The target was small ribosomal subunit protein bS6 from Alphaproteobacteria.

Target sequence: MALYEHLLIARQDISAQAVDALATHLKTIVEGEGGKVEKQEYWGLRGLAYRIKKNRKGHYVLLNINAPAKAVIELERQLKINEDVLRFLTVKVEAFEVSSNKARRDDRADKPEAENTEELV

Starting minibinder: NLFEEIIRKLEESGPPSKEDAIAILAQFRAEVEDAEDRKQFKMAARYVWEEYGKSPMIEGILKQ

The two are predicted to dock like this:
Amino acid sequence: MALYEHLLIARQDISAQAVDALATHLKTIVEGEGGKVEKQEYWGLRGLAYRIKKNRKGHYVLLNINAPAKAVIELERQLKINEDVLRFLTVKVEAFEVSSNKARRDDRADKPEAENTEELV
Amino acid sequence: NLFEEIIRKLEESGPPSKEDAIAILAQFRAEVEDAEDRKQFKMAARYVWEEYGKSPMIEGILKQ
Repeated sequence: MALYEHLLIARQDISAQAVDALATHLKTIVEGEGGKVEKQEYWGLRGLAYRIKKNRKGHYVLLNINAPAKAVIELERQLKINEDVLRFLTVKVEAFEVSSNKARRDDRADKPEAENTEELV
Repeated sequence: NLFEEIIRKLEESGPPSKEDAIAILAQFRAEVEDAEDRKQFKMAARYVWEEYGKSPMIEGILKQ
């Protein structure tokens, strides 16, 4: 078991739902190999340093992965054949990044999106 | 070379955030094809670590 930070770049024109489905698929792969995705952060639709397959932007998603190395090997193998994936980077780390301010909105999106559901008086 | 390309991109838009610097490195990872490219990628990662902030991802790149 080891800790990995995984940054995924998905093509510009897929929906937010498709990005979430892709992240969920990766979680399933990791769990199937005995690991866990400890955190998912959506960094937003950001400009690319250069165009990839005619995309000028990409959806950036960070996953904190605690898993055996074979989980990462299988994860990357599947990403290489996924048509929605432009780039990815997986790095073994000694500890996860404590926080990312860019993920604030996405923290809220991990819960049911309800405007302050509080009905007081 | 790869290092110079990465540094140029880091500096084109003004000072990036640490996350933007990491995102640029992640995009360029695919351009690493041989040992020289890997060396230059690690040089760029060290530059990011020193100039834009420490992160576990950058430290992991440097240990590869």

Every structure and binding outcome described here was computed, not measured.

## Round 1: I24Y

The I24Y variant was predicted to bind more strongly than the starting design and became the incumbent. In binder helix 2, I24 had only grazed target A49, whereas tyrosine rested against both L48 and A49. The larger ring probably covered this nonpolar loop better.

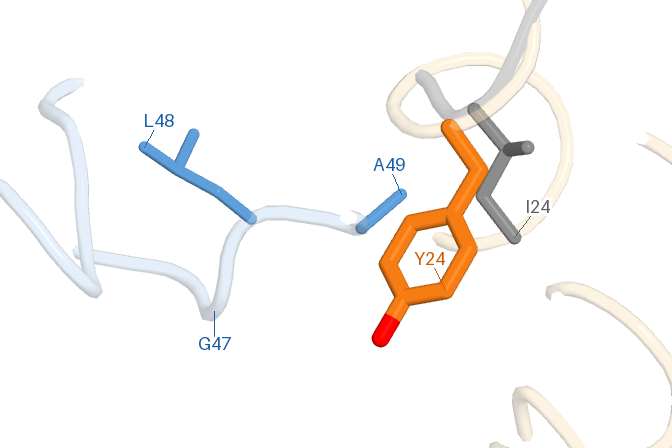
I24Y beside target G47, L48 and A49, with the old side chain gray, the new one orange and target residues blue. Throughout, dashed lines are the polar contacts of just the one model drawn; the description keeps to bonds found in a majority of the models.

## Round 2: Q27E

Carrying Q27E, the binder was expected to attach less firmly, and the incumbent stayed. This helix 2 glutamine had touched target L48, A49, Y50 and I52. Glutamate gained hydrogen bonds to target Y60 and R87 but lost the side-chain contacts with Y50 and I52, and binder E19 lost its salt bridge to target R46. A charge probably suited this largely hydrophobic site poorly.

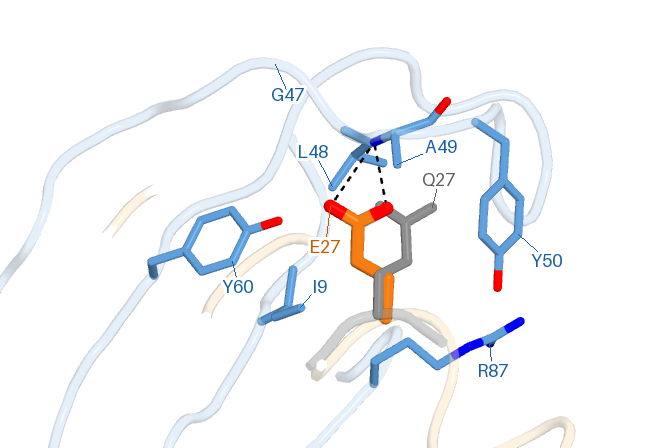
Q27E among target I9, G47 to Y50, Y60 and R87.

## Round 3: I61A

I61A looked like a large step backward in the prediction and was dropped. In helix 4, isoleucine had leaned on target V91; with alanine, the binder could not be placed reliably. Removing hydrophobic bulk may have weakened that contact or the helix's own support.

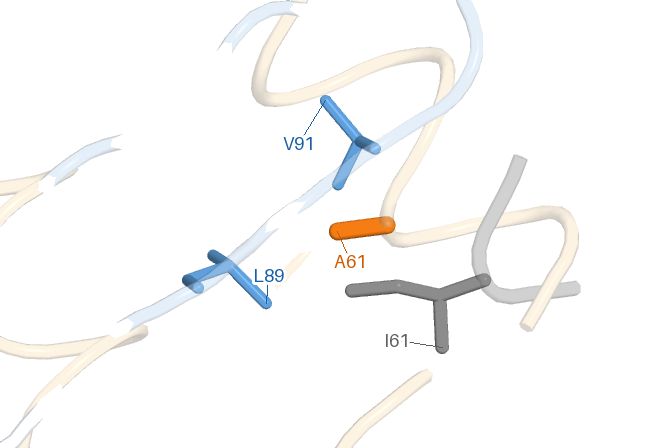
I61A near target L89 and V91.

## Round 4: P56I

The model suggested that P56I hindered recognition of the target, so it was not kept. This helix 4 proline had lain against target E5, V93, F96 and E97. Isoleucine added a backbone hydrogen bond to E97 but lost F96. Binder M57 also lost its hydrogen bond to target E5, and binder E19 its salt bridge, suggesting a wider shift in fit.

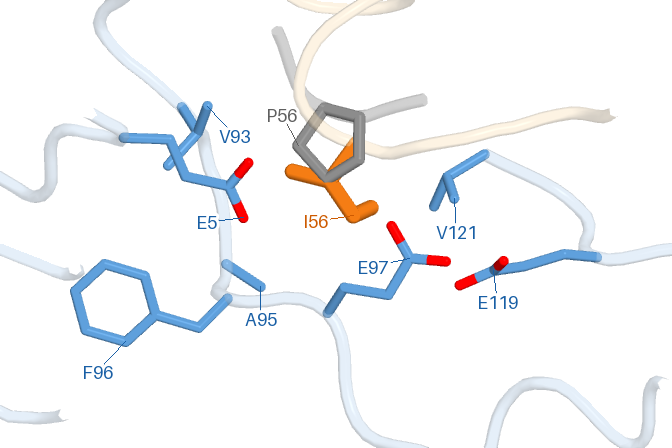
P56I with target E5, V93 and A95 to E97 among the residues drawn.

## Round 5: P56W

P56W was predicted to render the binder far less potent at binding than the incumbent and was discarded. Tryptophan reached target E94 and A95 and hydrogen-bonded to E97 through its backbone, but gave up E5 and F96. The same M57 and E19 bonds disappeared. Its broad, rigid ring may have been hard to accommodate.

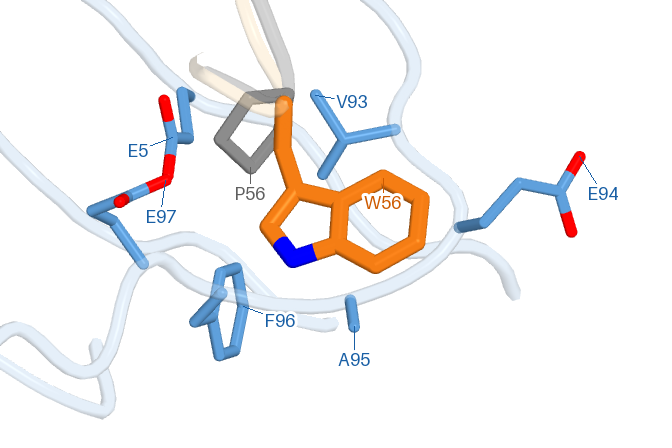
P56W near target E5 and V93 to E97, with the old binder laid onto the new pose.

## Round 6: I61H

Given I61H, the model expected greatly diminished binding, and isoleucine stayed. No dependable binding arrangement emerged in place of the old contact with target V91. Together with alanine's result, the polar histidine's suggested that this position needed both size and hydrophobicity.

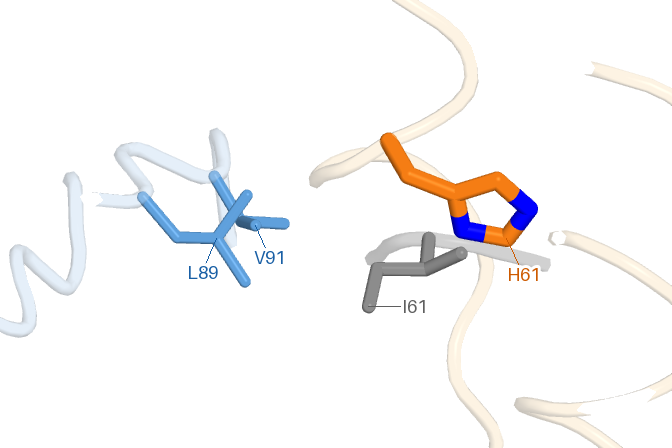
I61H near target L89 and V91, with the variant laid onto the earlier design's pose.

## Round 7: A30V

The A30V variant was a much weaker predicted binder than the incumbent and was set aside. Alanine in helix 2 had sat against target R87, and valine left the complex's geometry uncertain. Its branched side chain may have crowded the site or strained the helix.

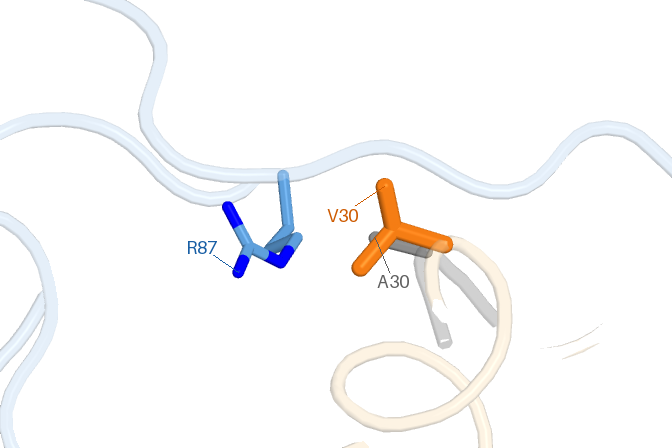
A30V beside target R87.

## Round 8: E19Q

Carrying E19Q, the binder was expected to attach more firmly, and I24Y+E19Q became the incumbent. In helix 2, glutamate had touched target W43 and formed a salt bridge with target R46. Glutamine kept W43 and both lay against and hydrogen-bonded to R46. A neutral amide may have been easier to bury there, particularly with binder D20 available to pair with the arginine.

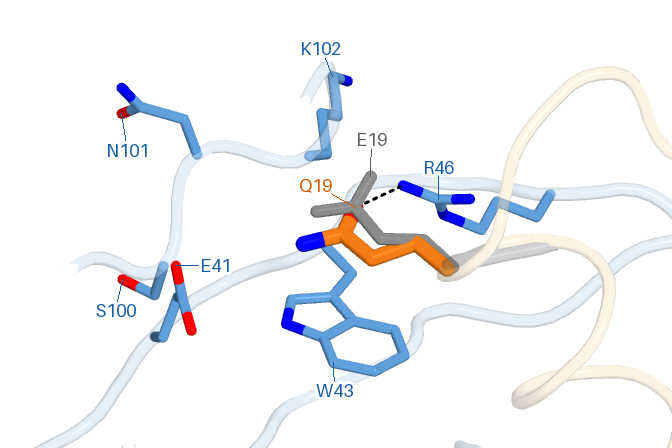
E19Q with target W43 and R46 among the residues drawn, and the old binder laid onto the new pose.

## Round 9: P56R

P56R looked like a wash in the prediction, so proline remained. Arginine kept target V93 and E97, traded E5 for A95, and made a backbone hydrogen bond to E97. Binder A23 and M57 lost their hydrogen bonds to target Y60 and E5. Flexibility and positive charge near an acidic stretch might explain why it fared better than isoleucine or tryptophan, though those were tested before E19Q.

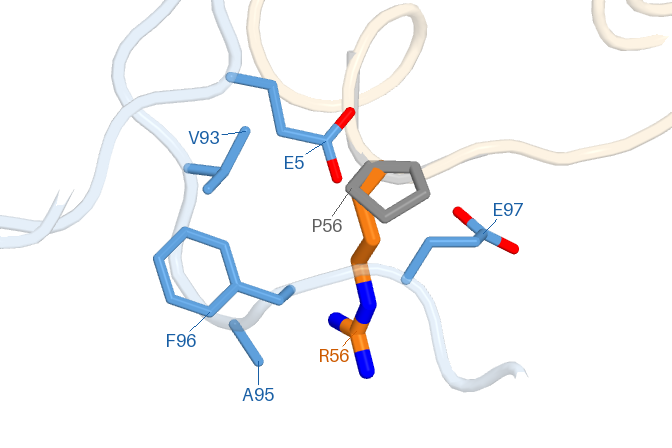
P56R near target E5, V93 and A95 to E97.

## Round 10: G60A

The model suggested that G60A hindered recognition, and it was not adopted. This helix 4 glycine had just brushed target V91 and K92. Alanine pressed against V91, while binder I61 lost its own contact there, so the added methyl group may have displaced a more useful neighbor.

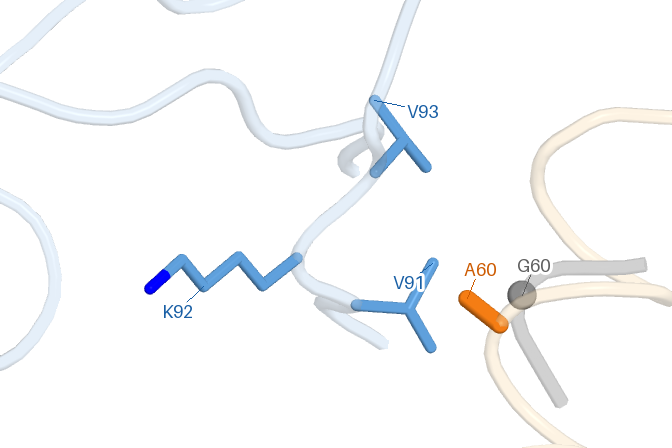
G60A beside target V91, K92 and V93.

## Round 11: E51P

E51P was predicted to make the binder far less potent at binding and was rejected. E51, in helix 3, had no lasting contact with the target, yet the variant had no reliable placement. Proline lacks the backbone NH that helices use for hydrogen bonding and may have disturbed the fold.

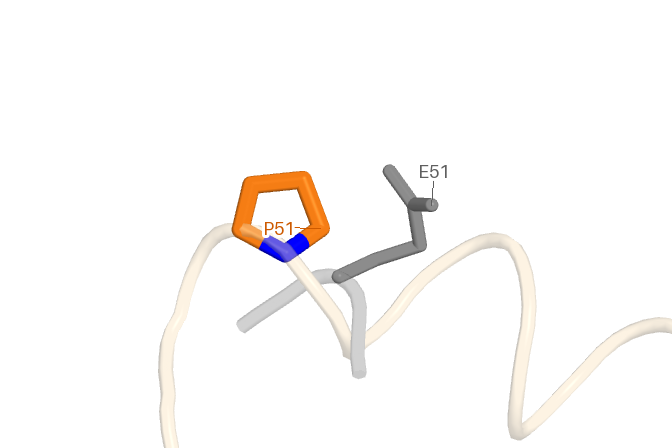
E51P, with no target residue close enough to be drawn.

## Round 12: R46W

Given R46W in binder helix 3, the model expected greatly diminished binding, and the incumbent stood. Neither side chain touched the target consistently, although binder A23 lost its backbone hydrogen bond to target Y60. The contacts did not explain so large a decline.

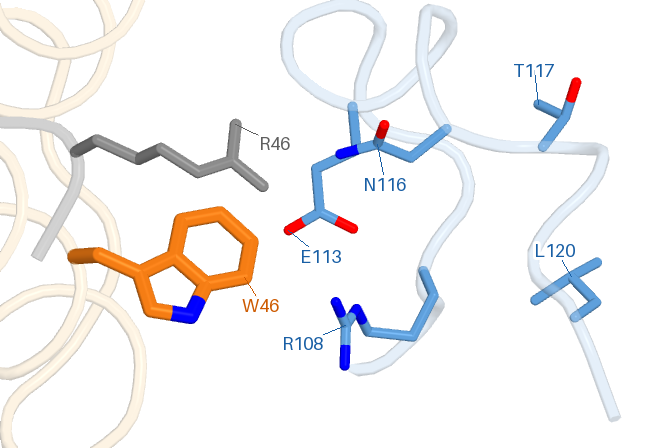
Binder R46W with target R108, E113, N116, T117 and L120.

## Round 13: Q27F

The Q27F variant was predicted to be a much stronger binder, making I24Y+E19Q+Q27F the incumbent. Phenylalanine kept glutamine's contacts with target L48, A49, Y50 and I52 and added packing against I9 and R87. It gave up the hydrogen bonds to A49 and Y50 but retained the backbone bond to R87.

Elsewhere, binder K9 gained a hydrogen bond to the target A49 backbone, while binder Y24 lost target L48 and binder A23 lost its bond to target Y60. Read alongside Q27E, this suggested that hydrophobic filling mattered more here than polar bonding.

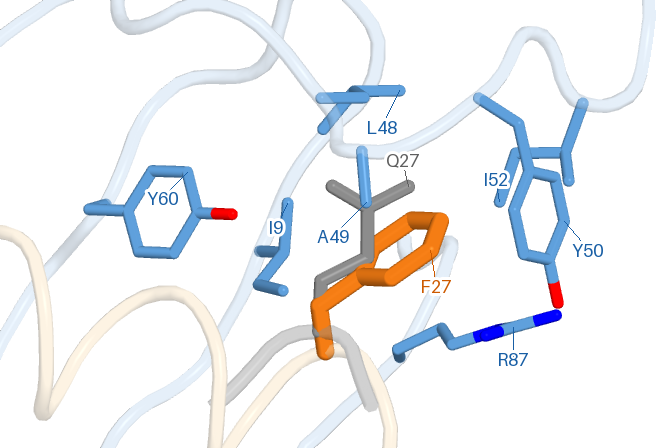
Q27F among target I9, L48, A49, Y50, I52, Y60 and R87.

## Round 14: P15G

Carrying P15G, the binder was expected to attach about as firmly, and the incumbent was retained. Neither residue in this binder loop engaged the target steadily. Binder K18 lost its salt bridge to target E97, apparently at little cost.

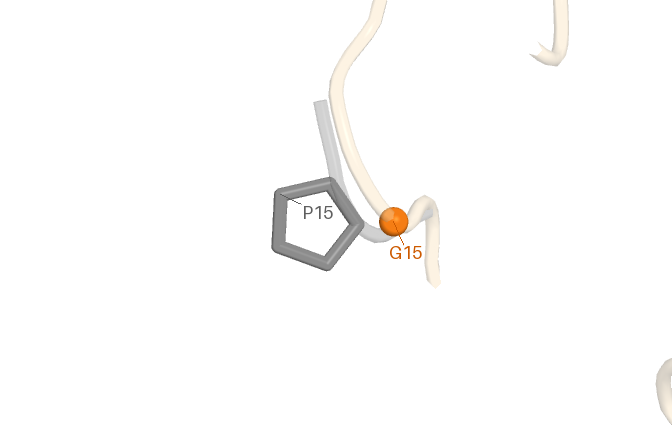
P15G, with the old binder laid onto the new pose and no target residue close enough to be drawn.

## Round 15: A23G

A23G looked like a step backward in the prediction and was dropped. Alanine in helix 2 had nestled against target Y60; glycine only skimmed L7, I9 and Y60. Binder Y24 regained target L48, but binder K9 and K18 lost their polar contacts. Removing the methyl group probably left a gap and loosened the helix.

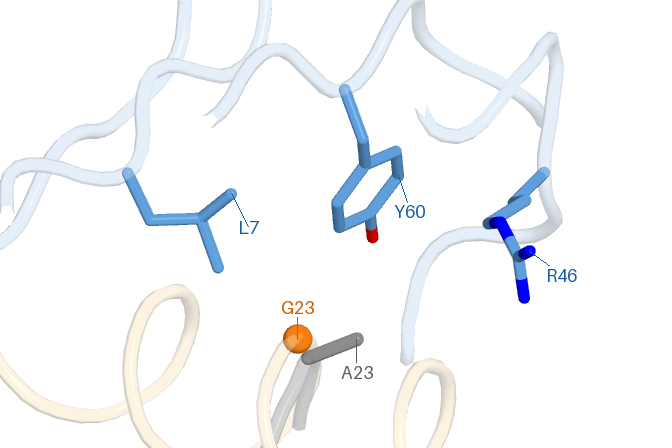
A23G near target L7, R46 and Y60.

## Round 16: A26V

The model suggested that A26V left recognition essentially unaffected, so alanine stayed. In helix 2, valine kept target L7 and L89 and added F88. However, binder M57 lost L89 and binder I61 moved from V91 to L89, so the extra bulk seemed mainly to redistribute packing.

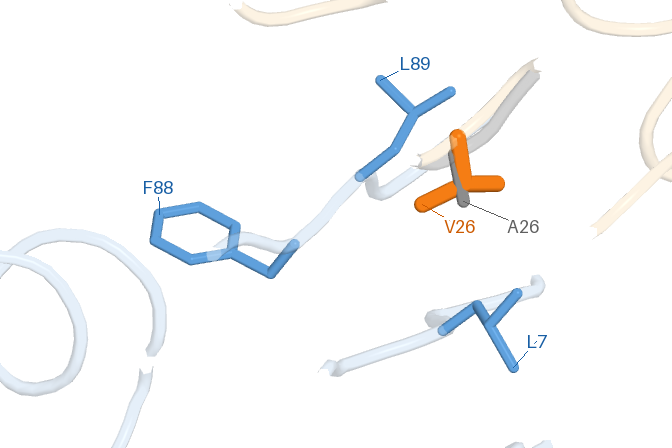
A26V beside target L7, F88 and L89.

## Round 17: F41W

F41W was predicted to leave the binder about equally potent at binding and was not carried forward. In helix 3, tryptophan reached target L89, where phenylalanine had made no regular target contact. Binder I61 again moved from V91 to L89, binder E31 lost its packing against target Y50, and binder K18 lost its salt bridge. These changes may have offset the gain.

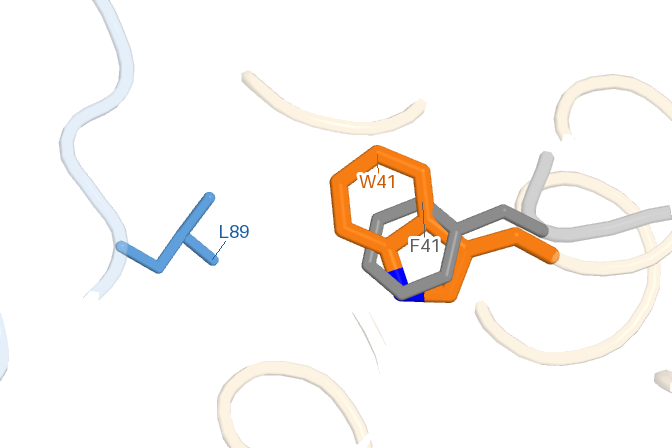
F41W beside target L89.

## Round 18: M57F

Given M57F, the model expected roughly unaltered binding, and methionine was retained. In helix 4, phenylalanine kept target E5, L89 and V91 and added L7, but lost the backbone hydrogen bond to E5. Binder I61 gained L89 as binder A26 lost it, and binder P56 lost target E5 and F96. Once more, contacts seemed to be exchanged without net benefit.

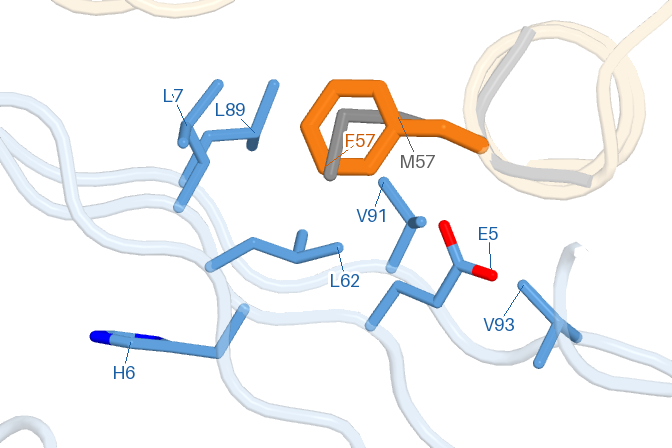
M57F with target E5, L7, L89 and V91 among the residues drawn.

## The resulting design

The best design was I24Y+E19Q+Q27F, with far better predicted binding than the start and a confidently modelled interface.

Final sequence: NLFEEIIRKLEESGPPSKQDAIAYLAFFRAEVEDAEDRKQFKMAARYVWEEYGKSPMIEGILKQ

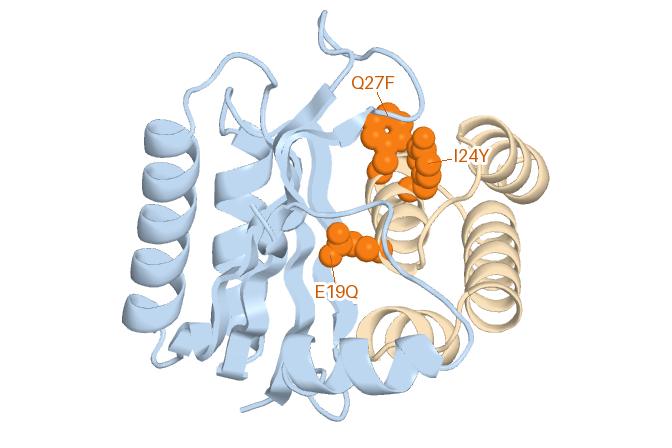
The whole final complex, with the target pale blue, the binder pale orange and the side chains that differ from the start as orange spheres.

## What the target wanted

The predictions favored an interface carried by binder helices 2 and 4. The largest gain came from an aromatic at binder position 27, between the target's L48 to I52 loop and strand residues I9 and R87. Tyrosine at binder position 24 helped beside that loop, and neutral glutamine at 19 suited target W43 and R46.

Nearby, the predictions favored small side chains: alanine at binder position 23 against target Y60, and at 30 against target R87. In helix 4, they favored glycine at 60 and hydrophobic isoleucine at 61 beside target V91, with proline at 56 or arginine as a tolerated alternative. More bulk at binder positions 26, 41 or 57, around target L89, brought no net gain.

The replacements to avoid, on these predictions, were glutamate at binder position 27, glycine at 23, valine at 30, isoleucine or tryptophan at 56, alanine at 60, and alanine or histidine at 61. Proline at 51 and tryptophan at 46 were also strongly disfavored, even though those helix 3 positions had no consistent contact with the target.